The starting design is a nanobody that finds no dependable position on its target, a cold shock domain-containing protein from Rhodococcus rhodochrous. However plausible they look, the structures and binding effects described here are computed, and none has been measured.

Target sequence: MTSRGVVRFWRREDGWGAIDCVQTPGGCWVHFSEVEIDGFRALDPGQEVDFEWQKPTGRVEGFAFMATQVRPVRAEHDR

Starting nanobody: DVQLQASGGGSVQAGGSLRLSCVASQNLSSSWLMGWYRQVPGSQRERVALINDGGTLYAGSVEGRFTISRDNAKNSIYLQMNNLKPEDSAVYYCRASRRREYWGQGTQVTVSS

Predicted structure:
Amino acid sequence: MTSRGVVRFWRREDGWGAIDCVQTPGGCWVHFSEVEIDGFRALDPGQEVDFEWQKPTGRVEGFAFMATQVRPVRAEHDR
Amino acid sequence: DVQLQASGGGSVQAGGSLRLSCVASQNLSSSWLMGWYRQVPGSQRERVALINDGGTLYAGSVEGRFTISRDNAKNSIYLQMNNLKPEDSAVYYCRASRRREYWGQGTQVTVSS
Repeated sequence: MTSRGVVRFWRREDGWGAIDCVQTPGGCWVHFSEVEIDGFRALDPGQEVDFEWQKPTGRVEGFAFMATQVRPVRAEHDR
Repeated sequence: DVQLQASGGGSVQAGGSLRLSCVASQNLSSSWLMGWYRQVPGSQRERVALINDGGTLYAGSVEGRFTISRDNAKNSIYLQMNNLKPEDSAVYYCRASRRREYWGQGTQVTVSS
């Protein structure tokens, strides 16, 4: 159920961006409230993430897919 | 549309404190990105503080002196400004964003030495 994608862009002043993923053609909109990190919730362009998504009937900023439960892909112990 | 009303500005001596308030015309959930910005005439508007549901972000020039907070029950955000300096003098604007951005009209802060 979890998809993996790469952050296309992040609008820090607006608190949203888009994820590129083959399962969400055209891009997947992501709001900071769905970003599961400690501290100020934001992503960075090029960041790899695991996420869920929905395809509601409406669009947000021209995107047809909406991300949920977005988690950065991180090496916890890379040694 | 959301209307934002900023208040609490005024004149204060250096080293003093002020508390700015920003009230929204409708209920804003914690999913809104909110913040304070400031501008002096002839300069670009600069980010002062942001708050989202995970935490806060501050400009380096105000960190440790200013505190942004949110009261969702009152549809409000605040900026507690301590240890004010003359360079903090500006018009302060609150901003709220979710799908669109909304700006307050601003409140003047004047810090005299």

Residues are numbered sequentially along each chain, without an antibody numbering scheme.

The first step combines N52D and L57Y in CDR2 with R98Y in CDR3, and is predicted to diminish binding. It makes the nanobody more negative and adds aromatic bulk, but neither version is placed reliably enough for contacts to explain the result. The starting design stays.

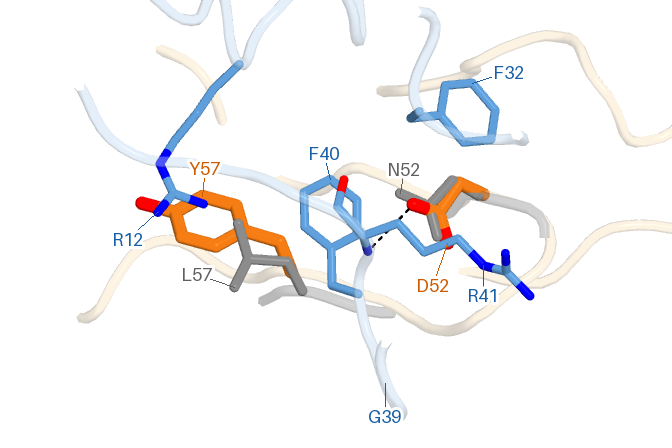
N52D and L57Y near target Arg12, Phe32, Phe40 and Arg41, with old side chains in gray, new ones in orange and target residues in blue. Throughout, dashed lines are the polar contacts of just the one model drawn; a bond that most other predictions lack is treated as absent in the text.

Pairing G55I in CDR2 with S97N in CDR3 is also predicted to diminish binding. Both side chains grow and a flexible glycine is lost, though the placement remains too uncertain to suggest a cause. Neither substitution is kept.

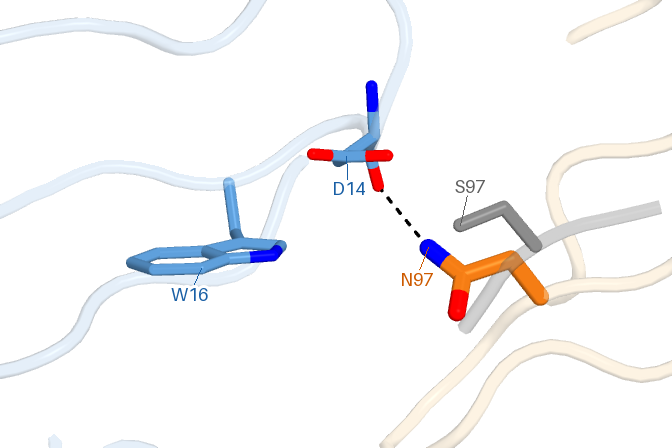
S97N beside target Asp14 and Trp16.

The CDR1 substitutions S31D and L33I are predicted to boost binding, and this becomes the best design so far. The nanobody now settles into a defined position. Its Asp31 has a backbone hydrogen bond with target His31, while its Ile33 rests against target Glu13, Asp14, Phe32 and Phe40. The branched isoleucine may fit well beside those aromatic rings, but the two substitutions arrive together and their effects cannot be separated.

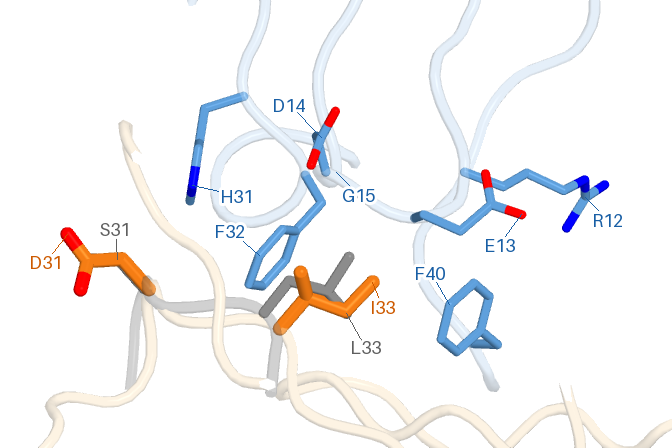
L33I and S31D with target Glu13, Asp14, His31, Phe32 and Phe40.

With N52Y and T56W in CDR2, predicted binding diminishes sharply, and the pair is dropped. Binder Asn52 had nestled among target Phe32, Phe40 and Arg41, hydrogen bonding to the arginine's backbone, whereas binder Thr56 only grazed Phe40. The variant has no reliable placement, possibly because the large rings cannot be accommodated so close to the target.

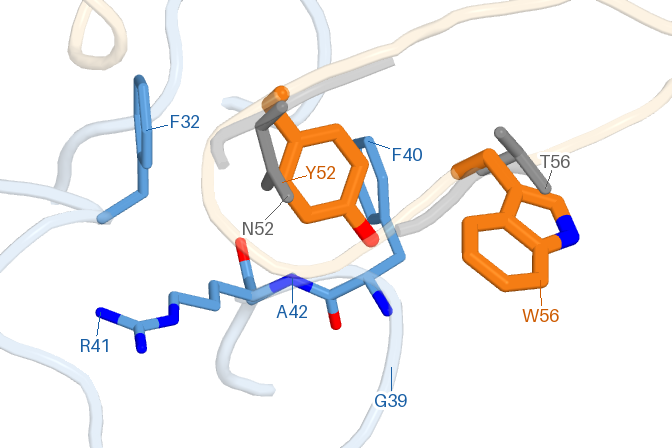
N52Y and T56W, overlaid on the earlier design's pose, near target Phe32, Phe40 and Arg41.

I33M in CDR1 and L50H in CDR2 together are predicted to diminish binding and are not retained. Binder Ile33 had reached from target Glu13 and Asp14 to Phe32 and Phe40, and binder Leu50 also leaned on Phe40. A flexible methionine and a more polar histidine may serve this hydrophobic packing less well, since the complex no longer takes a clear shape.

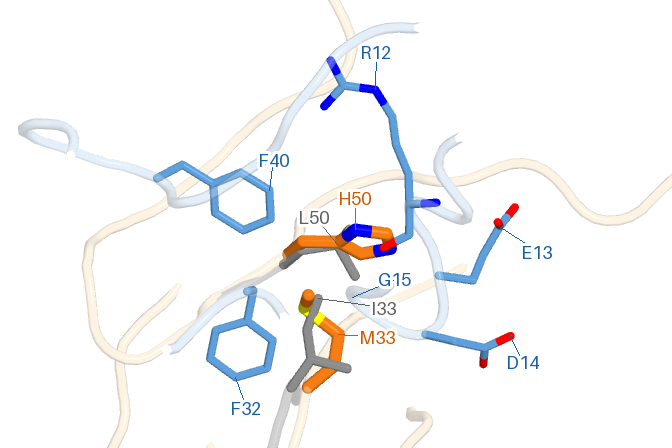
I33M and L50H among target Arg12, Glu13, Asp14, Phe32 and Phe40.

On its own, N52L is predicted to diminish binding greatly. Leucine is close to asparagine in size, but its side chain cannot hydrogen bond to the backbone of target Arg41, and the nanobody loses its defined position. This suggests that position 52 needs more than hydrophobic contact, despite the neighboring target Phe32 and Phe40. The asparagine stays.

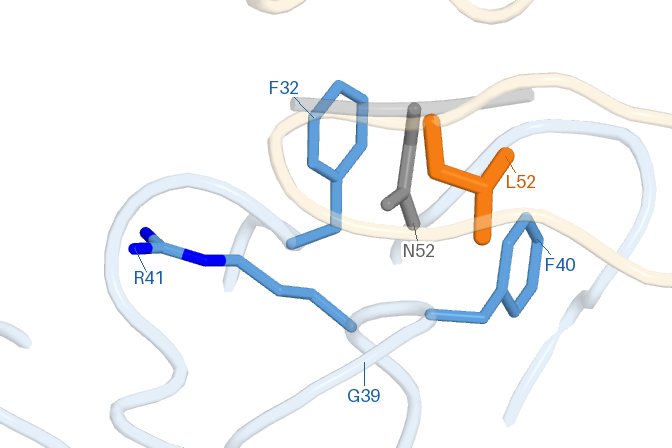
N52L, superimposed on the earlier design's pose, with target Phe32, Gly39, Phe40 and Arg41.

The next step, D53N with G55E, strongly diminishes predicted binding and is discarded. Binder Asp53 had lain against target Phe32 and formed a salt bridge with Arg41, while binder Gly55 brushed target Gly39 and Phe40. The variant cannot be placed with confidence. Neutralizing the aspartate could be responsible, as could putting a long charged side chain where there was none.

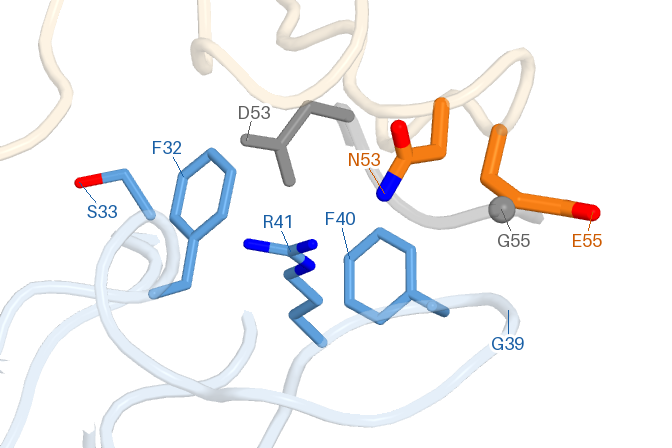
D53N and G55E near target Phe32, Gly39, Phe40 and Arg41.

Combining N52D with L57K is likewise predicted to diminish binding greatly, so neither is adopted. Binder Asn52 and Leu57 both lay against target Phe40, and replacing them leaves no settled arrangement. Charges may be unwelcome beside that ring, although this step cannot show which substitution matters.

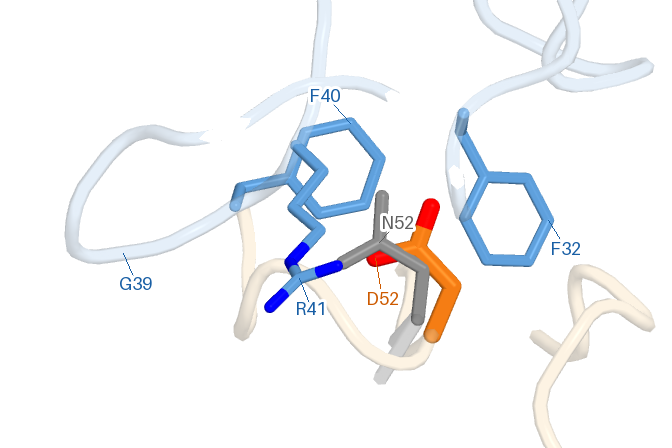
N52D, laid onto the earlier design's pose, beside target Phe32, Phe40 and Arg41.

The single substitution L57S is predicted to boost binding and is carried forward. Binder Ser57 sits against target Phe40, as the leucine did, so this contact apparently does not require a large hydrophobic side chain. A small polar residue may suit the surroundings better, but the shared contact does not explain the gain.

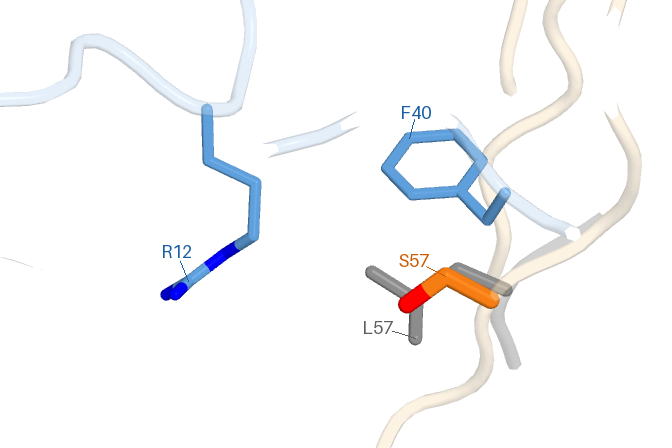
L57S with target Arg12 and Phe40.

Predicted binding diminishes steeply when D53E is joined by the CDR3 substitutions R95Y and S97P, and all three are set aside. Beforehand, binder Arg95 formed a salt bridge with target Asp14 and a hydrogen bond to the backbone of Glu13. Binder Ser97 also hydrogen bonded to Asp14, and binder Asp53 paired with target Arg41. No dependable complex remains. Losing the positive charge facing the acidic loop is a plausible cause, though the longer glutamate or rigid proline could contribute.

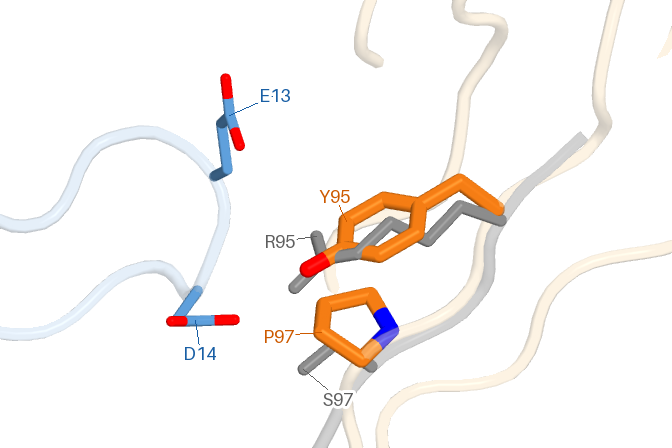
R95Y and S97P, overlaid on the earlier design's pose, beside target Glu13 and Asp14.

Made alone, N52D is predicted to diminish binding severely and is rejected. Aspartate has nearly the shape of the asparagine that fitted among target Phe32, Phe40 and Arg41, yet the placement becomes uncertain. Partly burying a charge may be costly even near an arginine. Taken with the leucine and tyrosine variants, this points to a need for a compact, neutral, polar side chain.

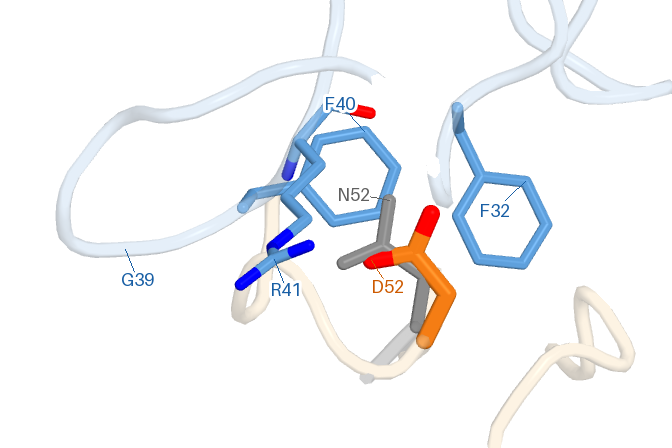
N52D, superimposed on the earlier design's pose, among target Phe32, Gly39, Phe40 and Arg41.

G54Y in CDR2 is predicted to diminish binding. Where the glycine skimmed target Gly39, Phe40 and Arg41, the tyrosine presses against target Phe32, Ser33 and Arg41. Binder Asp31 gains packing with target His31, and binder Ile33 gains target Gly15 and Phe32 but leaves Phe40. Meanwhile, binder Asn52 loses its packing and hydrogen bond with Arg41. The ring appears to shift the interface at the expense of more useful contacts, and the glycine is retained.

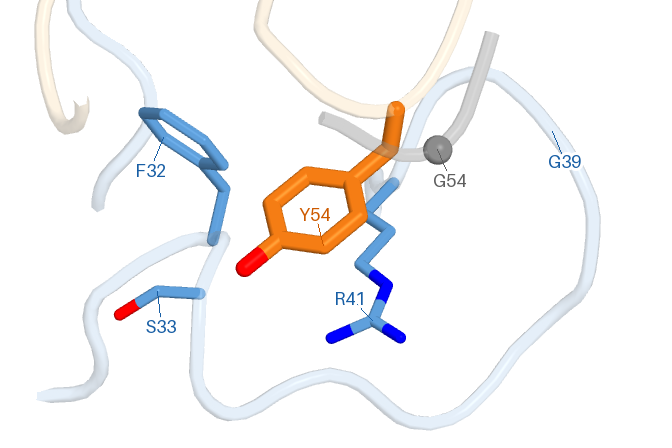
G54Y with target Phe32, Ser33, Gly39 and Arg41.

Together, D31E, L50A and I51V are predicted to diminish binding greatly and go no further. Binder Glu31 only brushes target His31 and Phe32, without the earlier backbone hydrogen bond. Binder Ala50 still meets target Phe40 but no longer reaches Arg12 as leucine did, and position 51 remains at the fringe of Phe40. Binder Ile33 also loses contact with target Glu13, so several small losses may add up.

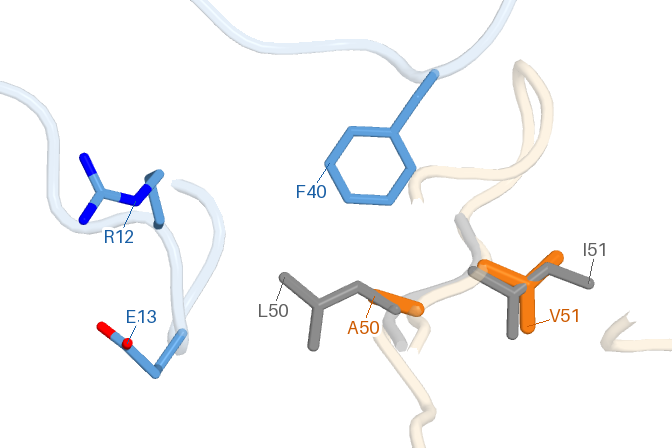
L50A and I51V near target Arg12, Glu13 and Phe40.

S30K, T56S and R98K, one in each CDR, boost predicted binding and give the best design so far. Before and after, binder position 30 lightly touches target Phe32, position 56 lightly touches target Phe40, and position 98 has no lasting contact. The contacts therefore leave this improvement unexplained.

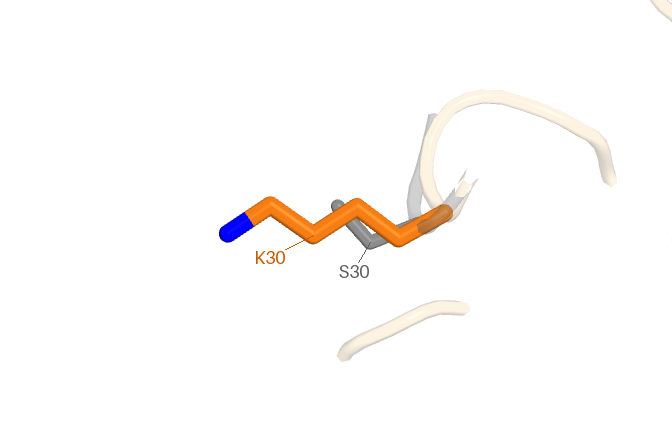
S30K, with no target residue close enough to be drawn.

A step comprising W32F, N52D and D53I is predicted to diminish binding sharply and is abandoned. Either ring at binder position 32 merely grazes the target's Phe32. Binder Asp52 here preserves the asparagine's contacts, including the hydrogen bond, while Ile53 still touches target Arg41 but gives up the salt bridge and the packing on target Phe32. Binder Ile33 trades target Glu13 for Phe32. The lost salt bridge and the charge at position 52 are both plausible causes.

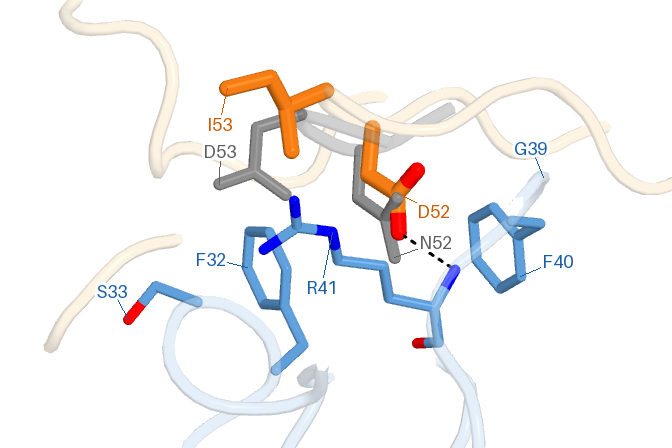
N52D and D53I beside target Phe32, Phe40 and Arg41.

W32F paired with S97A is predicted to boost binding, and both are kept. The binder's new phenylalanine stays as peripheral to target Phe32 as the tryptophan was. Binder Ala97 gives up the serine's hydrogen bond to target Asp14 and makes no steady contact. That bond appears dispensable, but the contacts do not reveal the source of the gain.

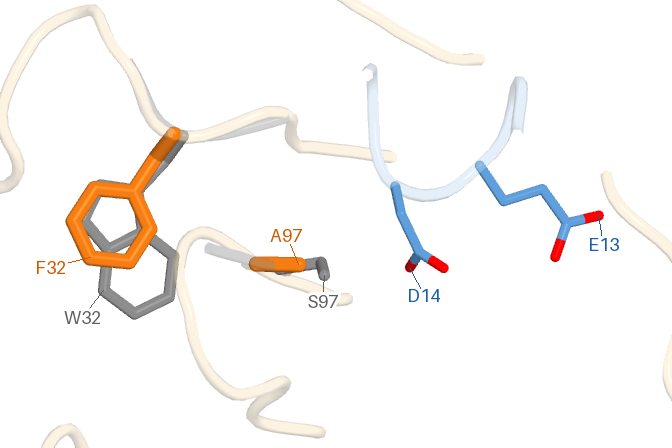
S97A and W32F with target Glu13 and Asp14.

This last design is the best overall, carrying S30K, S31D, W32F, L33I, T56S, L57S, S97A and R98K. It is predicted to bind far better than the starting nanobody, with moderate confidence in the modelled interface.

Final nanobody: DVQLQASGGGSVQAGGSLRLSCVASQNLSKDFIMGWYRQVPGSQRERVALINDGGSSYAGSVEGRFTISRDNAKNSIYLQMNNLKPEDSAVYYCRAAKRREYWGQGTQVTVSS

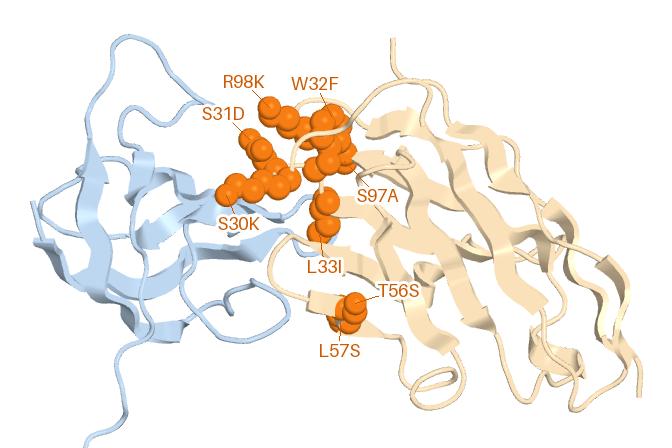
The whole final complex, with the target in pale blue, the binder in pale orange and side chains that differ from the start as orange spheres.

Against this target, the predictions favor a binder that covers the aromatic patch of Phe32 and Phe40 with modestly sized side chains. Binder Ile33 and Leu50 provide aliphatic packing on Phe40, while binder Asp31 holds a backbone hydrogen bond with target His31. The clearest preference is for a neutral asparagine at binder position 52, touching both rings and hydrogen bonding to the backbone of target Arg41. At position 57 serine is favored over leucine, and in the final model it also hydrogen bonds to target Arg12.

Around that patch, the predictions favor complementary charges. Binder Asp53 pairs with target Arg41, and binder Arg95 with target Asp14. Framework Tyr37 and Arg47 engage target Glu13 through a hydrogen bond and a salt bridge respectively, although neither is varied and Arg47 lies near the like charge of target Arg12. The substitutions to avoid are a hydrophobic or acidic residue at binder position 52 and a bulky ring at position 54. Replacing Ile33, Leu50, Asp53 or Arg95 also looks unfavorable, though that evidence comes only from combined substitutions.